Scientist: How does a nanobody grip a largely helical surface crowded with acidic side chains, with an arginine among them and a small hydrophobic patch alongside? That is the problem posed by this CdiI immunity protein domain-containing protein from Streptomyces.

The target sequence is: MAENVQADPRFRNFFRAYLDLERGYENTGHLRRTLWSFRESYVALIRSGFEQIMSDGDFGIAEYERLTDIEFPDRETLHAYLRDMYDYLFGDAPEQPMPPG

The starting nanobody is: QVQLQESGGGLVQAGGSLRLSCAASGNTSIIREMGWYRQAPGKEREFVAGITRIFPYYADSVKGRFTISRDNAKNTVYLQMNSLKPEDTAVYYCAARPRGSVAKYWGQGTQVTVSS

Here is the predicted structure of the unmutated complex.
């Protein structure tokens, strides 16, 4: 289970609920606070899932579009966005990243 | 408006180690990631390792042998290269990716030569 966190429905639903076409382009700046209002176990799951897809995952643009309806031009652009999102959610980056325009 | 200066390249025997450094200057507040690429003679430039402010990631060919780290206060990234092989011979380029873009600033490169 821990090894395949990117397949976990709760991890995948994070994208559908907060990063989809309707919400991913919002410049609200509140997602970090929203995430950290959940139970610690959920936050850890989301963090672990991001780390997995950034390191060894086969998480590409087709999979991301299925989850969010947002089309990225290539894998490099998607992963730069995901790494920026990770630094926002779990690091000290001040601003939530935006998907391409 | 970002300048990158690599150092630490040189000649080393197979199995040896080197540590590369890259210092960023100029408008460094826009830098989200730093990393290393390399180019061997007759080959295309290839990704080696990158690091956000907190998360390192690697090309498969160097995992377990190379370690990237970053001193955010100094805007400096380091590449510790262990268990070097002749196929690691290349010019190593420092790169910095600014916020909101995949475009990169590049250093001038430092030669790493691994002899048998």
């Amino acid at each position: 289970m821990a090894e395949n966190v990117q397949a976990d429905p709760r991890f995948r639903n994070f994208f559908r609920a907060y990063l989809d076409l309707e919400r991913g382009y919002e410049n609200t700046g509140h997602l970090r606070r929203t995430l950290w209002s959940f139970r610690e176990s959920y936050v850890a799951l989301i963090r672990s899932g991001f780390e997995q897809i950034m390191s060894d995952g086969d998480f590409g643009i087709a999979e991301y579009e299925r989850l969010t309806d947002i089309e990225f031009p290539d894998r490099e652009t998607l992963h730069a966005y995901l790494r920026d999102m990770y630094d926002y959610l779990f690091g000290d980056a001040p601003e939530q990243p935006m998907p391409p325009g | 408006q970002v300048q990158l200066q690599e150092s630490g390249g040189g000649l080393v025997q197979a199995g040896g180690s080197l540590r590369l450094s890259c210092a960023a200057s100029g408008n460094t507040s826009i830098i989200r990631e730093m990393g290393w690429y390399r180019q061997a003679p007759g080959k295309e430039r290839e990704f080696v390792a990158g690091i956000t402010r907190i998360f390192p990631y690697y090309a498969d060919s160097v995992k377990g042998r190379f370690t990237i780290s970053r001193d955010n206060a100094k805007n400096t990234v380091y590449l510790q290269m262990n268990s070097l092989k002749p196929e690691d011979t290349a010019v190593y380029y420092c790169a910095a990716r600014p916020r909101g873009s995949v475009a990169k600033y590049w250093g001038q490169g430092t030669q790493v030569t691994v002899s048998s």

Colleague: All the structures and binding outcomes here are computed estimates, and none has been measured. Numbering runs sequentially along each chain, with no antibody scheme.

At the start, the binder's Glu33 in CDR1 pairs with target Arg83. CDR2 reaches from target Met54 and Tyr86 to Arg83, Asp87 and Asp92, while CDR3 meets target Glu76, Asp84 and Glu95. Each round is compared with the template, meaning the best design so far.

Scientist: With T52V in CDR2, is binding to the target tightened or loosened?

Colleague: Loosened, by the look of the prediction. The binder's Thr52 rests against target Arg83 and Asp87 and hydrogen-bonds to the latter. Valine keeps the packing but has no hydroxyl for that bond, a likely cause of the loss, although other contacts shift too. The template stays.

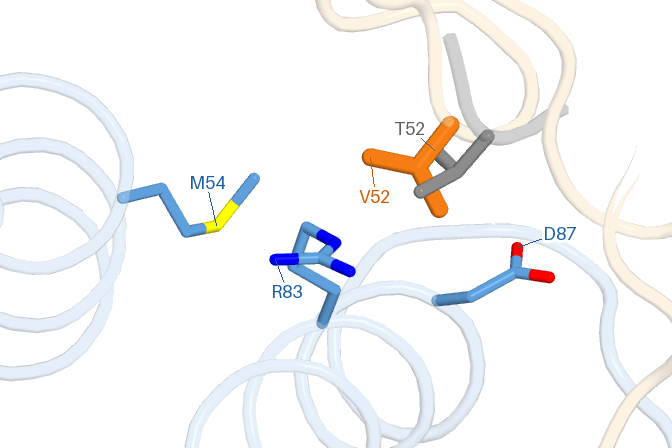
T52V is shown with the old side chain in gray, the new one in orange, and target Met54, Arg83 and Asp87 in blue. Each close-up shows one of several predicted models, with close polar atoms joined by dashes; the text follows the consensus of the predictions, so the two can differ.

Scientist: Is Y57G+R99H+G100A, spanning CDR2 and CDR3, likely to hurt the interaction?

Colleague: Yes, it is predicted to hurt it badly. In the template, binder Tyr57 lies against target Arg83 and hydrogen-bonds to it, while binder Arg99 pairs with target Glu95. The variant cannot be placed reliably, so its contacts are unknown, and no single change can be blamed.

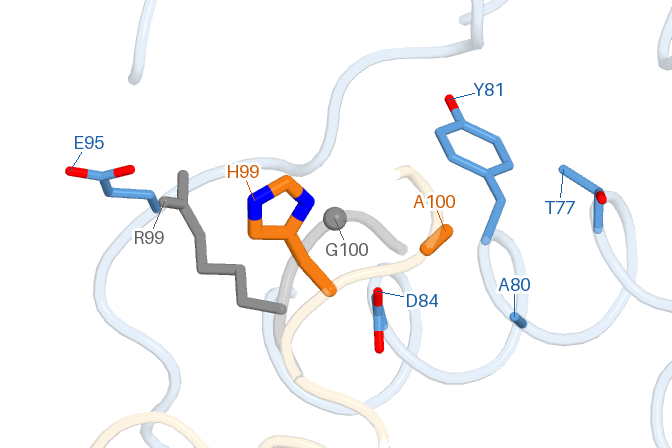
R99H+G100A is shown with target Thr77, Ala80, Tyr81, Asp84 and Glu95.

Scientist: Does T52P sacrifice binding strength?

Colleague: Yes, a great deal of predicted strength is sacrificed, and no dependable binding arrangement emerges. Proline removes the hydroxyl that bonds to target Asp87. It also restricts the backbone, so it may distort CDR2.

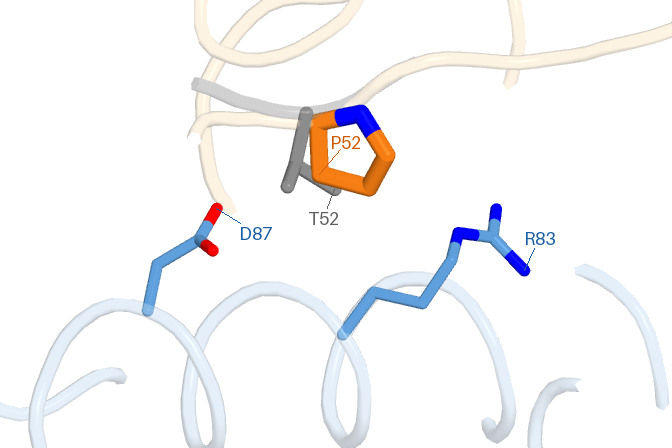
T52P is shown with target Arg83 and Asp87.

Scientist: Is the F55M variant, in CDR2, likely to gain or lose affinity?

Colleague: It is predicted to lose affinity. Binder Phe55 lies against target Glu51, Met54 and Tyr86, and methionine gives up the Glu51 contact. A flexible chain, though still hydrophobic, probably covers this patch less well than a broad ring.

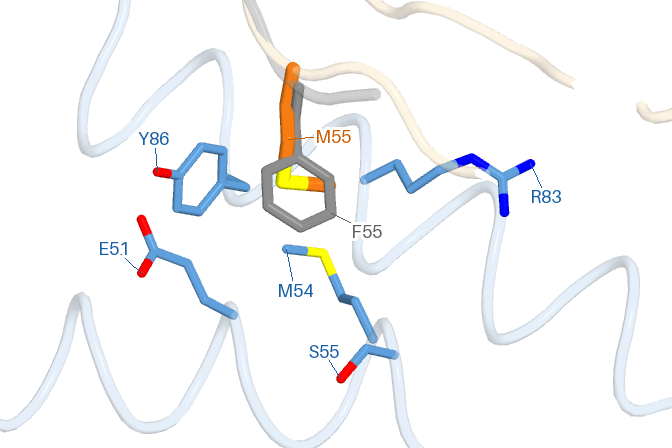
F55M is shown with target Glu51, Met54, Ser55, Arg83 and Tyr86.

Scientist: Does R97G, in CDR3, favour or disfavour binding?

Colleague: It disfavours binding in the model. Binder Arg97 touches target Ala80 and forms a salt bridge with Asp84, despite sitting near the target's positive Arg83. Glycine makes no lasting contact, and binder Val102 also loses touch with target Glu76. The arginine's contacts seem to outweigh any repulsion.

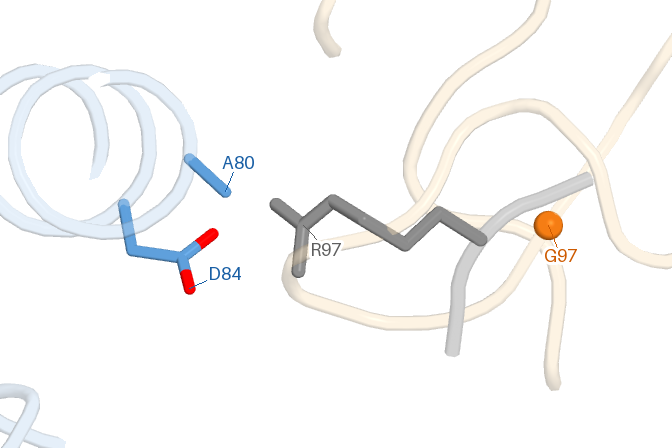
R97G is shown with target Ala80 and Asp84.

Scientist: With R53K+R97K+V102P, across CDR2 and CDR3, is binding tightened or loosened?

Colleague: Loosened, going by the prediction. Binder Arg53 has a backbone hydrogen bond to target Asp87 and a salt bridge to Asp92, whereas lysine only grazes Asp87. Binder Lys97 loses target Ala80 and Asp84 but stays near Arg83's like charge, and binder Pro102 leaves target Glu76 and Thr77. The bridge from binder Arg99 to target Glu95 goes too. Keeping the charges does not keep the contacts here, though the effects of the lysines and the proline cannot be separated.

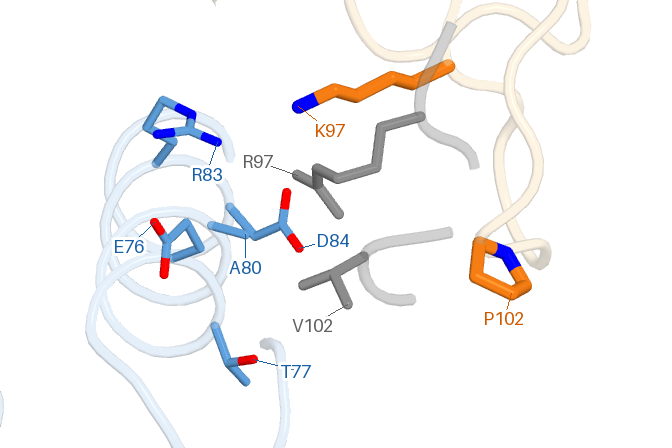
R97K+V102P is shown with target Glu76, Thr77, Ala80, Arg83 and Asp84.

Scientist: Is F55N likely to hurt the interaction?

Colleague: Yes, it is expected to hurt it severely, leaving no trustworthy model of the complex. Asparagine is small and polar, and presumably cannot replace the ring's hydrophobic contact with target Met54 and Tyr86. That fits the milder loss with methionine.

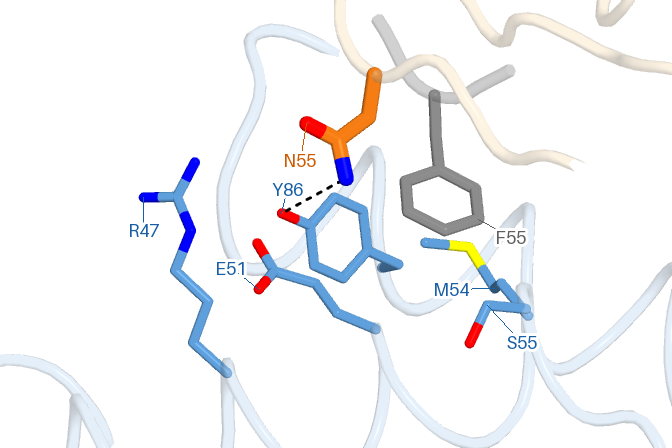
F55N is shown with target Arg47, Glu51, Met54, Ser55 and Tyr86.

Scientist: Does F55Y+Y57K+R97G sacrifice binding strength?

Colleague: Yes, predicted strength falls sharply, and the binder's placement becomes uncertain. R97G is already unfavourable alone. Lysine at binder position 57 could also repel target Arg83, and tyrosine at 55 adds a hydroxyl at the hydrophobic patch, but neither effect is isolated.

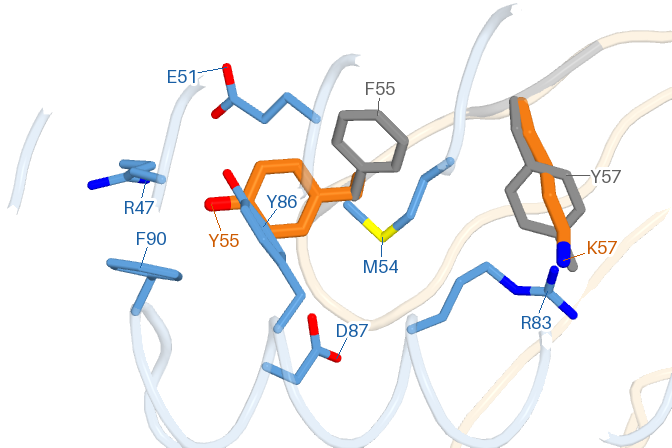
F55Y+Y57K is laid onto the template's pose, with target residues including Glu51, Met54, Arg83 and Tyr86.

Scientist: Is R53Y+Y57F+R97K likely to gain or lose affinity?

Colleague: It is expected to lose a great deal, and no reliable pose is found. The changes replace the arginines that pair with target Asp92 and Asp84 and remove the tyrosine hydroxyl beside target Arg83. Any of these could contribute.

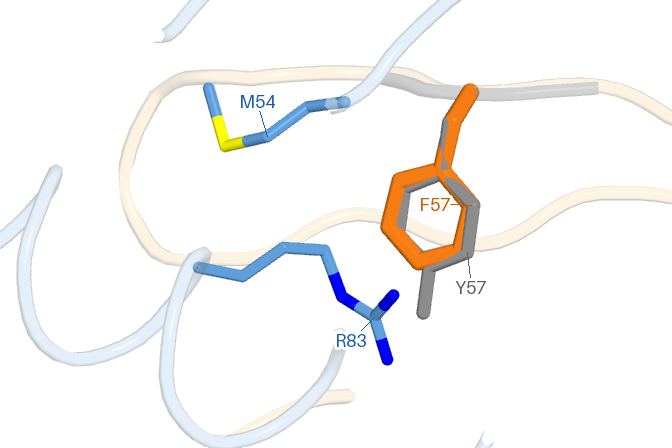
Y57F is laid onto the template's pose, with target Met54 and Arg83.

Scientist: Does R99A, in CDR3, favour or disfavour binding?

Colleague: It favours predicted binding, and the variant becomes the template. Binder Arg99 gives up its salt bridge with target Glu95, and alanine merely brushes Asp84. Meanwhile, binder Arg97 gains a hydrogen bond to the backbone of target Ala80, and binder Arg32 pairs with target Asp92. The Glu95 bridge seems dispensable, perhaps because the loops can settle better without it.

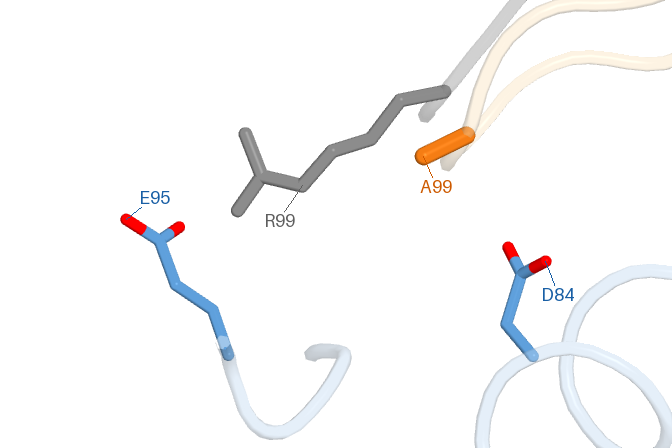
R99A is shown with target Asp84 and Glu95.

Scientist: With R32A, in CDR1, is binding tightened or loosened?

Colleague: Tightened, according to the model, so R32A joins R99A in the template. Binder Arg32 pairs with target Asp87 and Asp92 and touches Ala93, while alanine only skims Asp84 and Asp87.

Binder Arg53 loses its packing against target Asp92, but some contacts seen at the start return. Binder Thr52 rests on target Asp87, the backbone of binder Arg53 bonds to that same aspartate, and binder Lys104 pairs with target Glu76. A small residue at 32 may leave CDR2 more room.

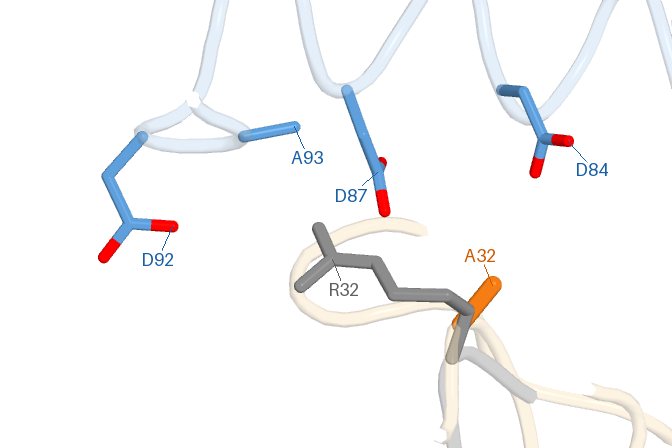
R32A is shown with target Asp84, Asp87, Asp92 and Ala93.

Scientist: Is E33D, next door in CDR1, likely to hurt the interaction?

Colleague: Yes, the prediction is that it does. Binder Glu33 both lies along target Arg83 and forms a salt bridge with it. The shorter aspartate keeps the bridge but loses the packing and sits near the negative charge of target Asp87. The binder also loses the contacts of its Val102 with target Thr77 and its Lys104 with target Glu76. Reach appears to matter as well as charge.

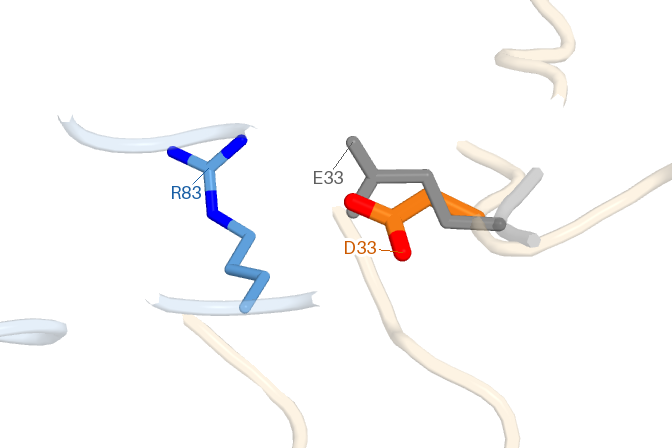
E33D is shown with target Arg83.

Scientist: Does Y57L sacrifice binding strength?

Colleague: Yes, the computed loss is large. Leucine touches target Met54, Ser55 and Arg83 but cannot make tyrosine's hydrogen bond to Arg83. The binder's Arg53 backbone bond and Lys104 salt bridge also disappear. The target arginine seems to prefer a flat ring bearing a hydroxyl, and touching more residues does not compensate.

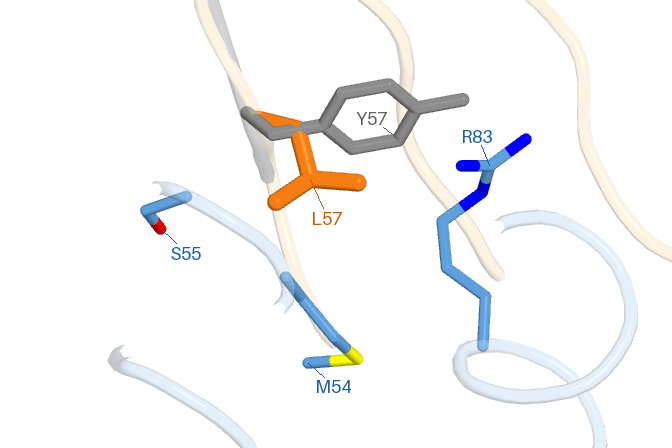
Y57L is shown with target Met54, Ser55 and Arg83.

Scientist: Is T52I likely to gain or lose affinity?

Colleague: It is predicted to lose affinity. Like valine, isoleucine stays against target Arg83 and Asp87 without the hydrogen bond. Binder Arg53 picks up target Gly91 but loses its backbone bond to Asp87, and binder Ile54 parts from target Tyr86. Again, the missing hydroxyl is a plausible cause.

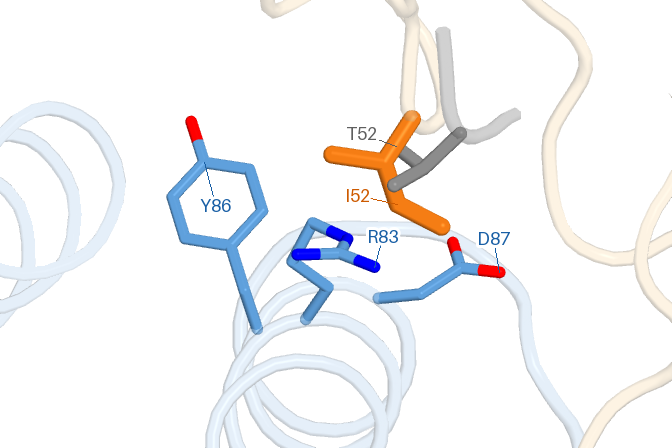
T52I is shown with target Arg83, Tyr86 and Asp87.

Scientist: Does K104H, in CDR3, favour or disfavour binding?

Colleague: It strongly disfavours predicted binding, and the variant has no convincing placement. Binder Lys104 pairs with target Glu76, and histidine, shorter and mostly neutral, is unlikely to do the same. E33D loses that bridge at a smaller cost, however, so this contact may not explain the whole drop.

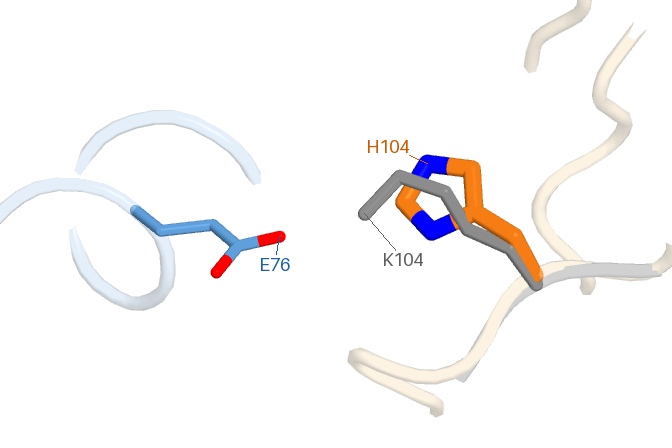
K104H is laid onto the template's pose, with target Glu76.

Scientist: With A32G+A99R+V102T, across CDR1 and CDR3, is binding tightened or loosened?

Colleague: Tightened, by the look of the prediction, and all three changes enter the template. Binder Gly32 hardly meets target Asp87. The restored binder Arg99 now lies against target Asp84 rather than its original partner, Glu95. Binder Thr102 keeps valine's contacts with target Glu76 and Thr77, and its hydroxyl may suit those polar neighbours. Packing against target Asp87 also passes from binder Thr52 to Arg53. No single change can take the credit.

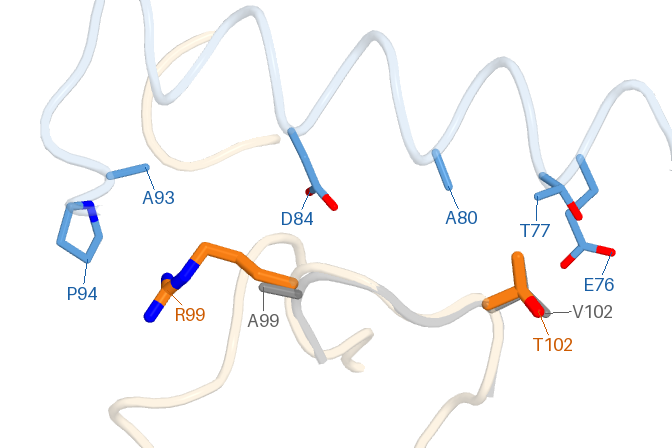
A99R+V102T is shown with target Glu76, Thr77, Ala80, Asp84, Ala93 and Pro94.

Scientist: Is E33L+T52K+Y57R, across CDR1 and CDR2, likely to hurt the interaction?

Colleague: Yes, the predicted damage is severe, and the model cannot settle where the binder sits. In the template, binder Glu33, Thr52 and Tyr57 all lie against target Arg83, and Thr52 also hydrogen-bonds to target Asp87. The changes remove that arginine's acidic partner and put positive side chains beside it, so repulsion is plausible, but each change's share is unknown.

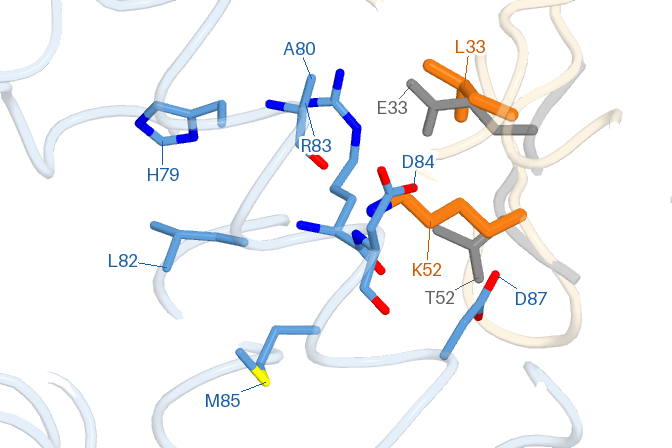
E33L+T52K is laid onto the template's pose, with target residues including Ala80, Arg83, Asp84 and Asp87.

Scientist: Does S101I, in CDR3, sacrifice binding strength?

Colleague: No, predicted strength is roughly preserved, and the template keeps serine. Binder Ser101 only grazes target Ala80, and isoleucine makes no persistent contact, so this side chain probably contributes little.

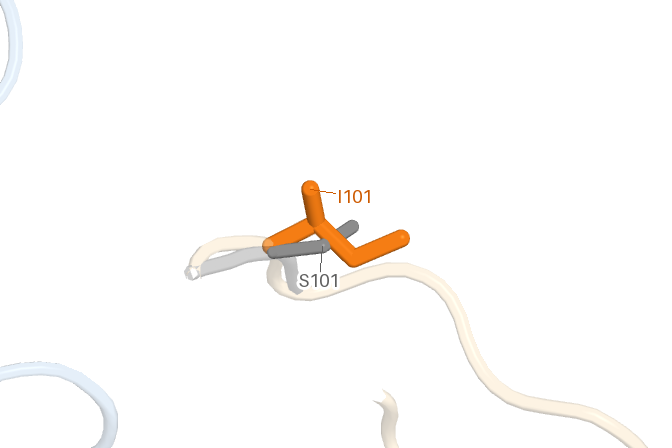
S101I is shown with no target residue close enough to be drawn.

Scientist: Which design is best overall?

Colleague: The template that comes from A32G+A99R+V102T. Since binder position 99 is back to arginine, it differs from the start only by R32G+V102T. It is predicted to bind far better than the starting nanobody, and its interface is modelled with confidence.

Its sequence is: QVQLQESGGGLVQAGGSLRLSCAASGNTSIIGEMGWYRQAPGKEREFVAGITRIFPYYADSVKGRFTISRDNAKNTVYLQMNSLKPEDTAVYYCAARPRGSTAKYWGQGTQVTVSS

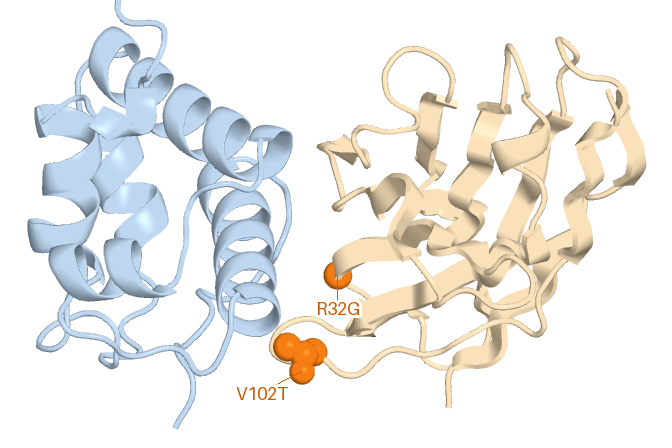
The whole final complex is shown with the target in pale blue, the binder in pale orange, and the side chains that differ from the start as orange spheres.

Scientist: What does this target want from a binder?

Colleague: The predictions favour a close fit around target Arg83 and Asp87. On the binder, that means a glutamate at 33 long enough to lie along the arginine, a tyrosine at 57 to rest against it and hydrogen-bond to it, and a threonine at 52 offering its hydroxyl to the aspartate. The neighbouring patch takes hydrophobic side chains, with the ring of binder Phe55 against target Met54 and Tyr86, and binder Ile54 against target Tyr86 and Phe90.

The surrounding acids suit long, positive side chains: binder Arg53 for target Asp92, binder Arg97 for target Asp84, and binder Lys104 for target Glu76. A small residue is favoured at binder position 32, and threonine fits at 102, though its benefit is not isolated.

The predictions argue against proline or purely hydrophobic residues at binder position 52, giving up the rings at 55 and 57, shortening the side chains at 33, 97 or 104, and, judging from combined changes, crowding target Arg83 with more positive charge. Nor does every possible salt bridge help, since those from binder Arg32, and from binder Arg99 to target Glu95, can be given up for a predicted gain.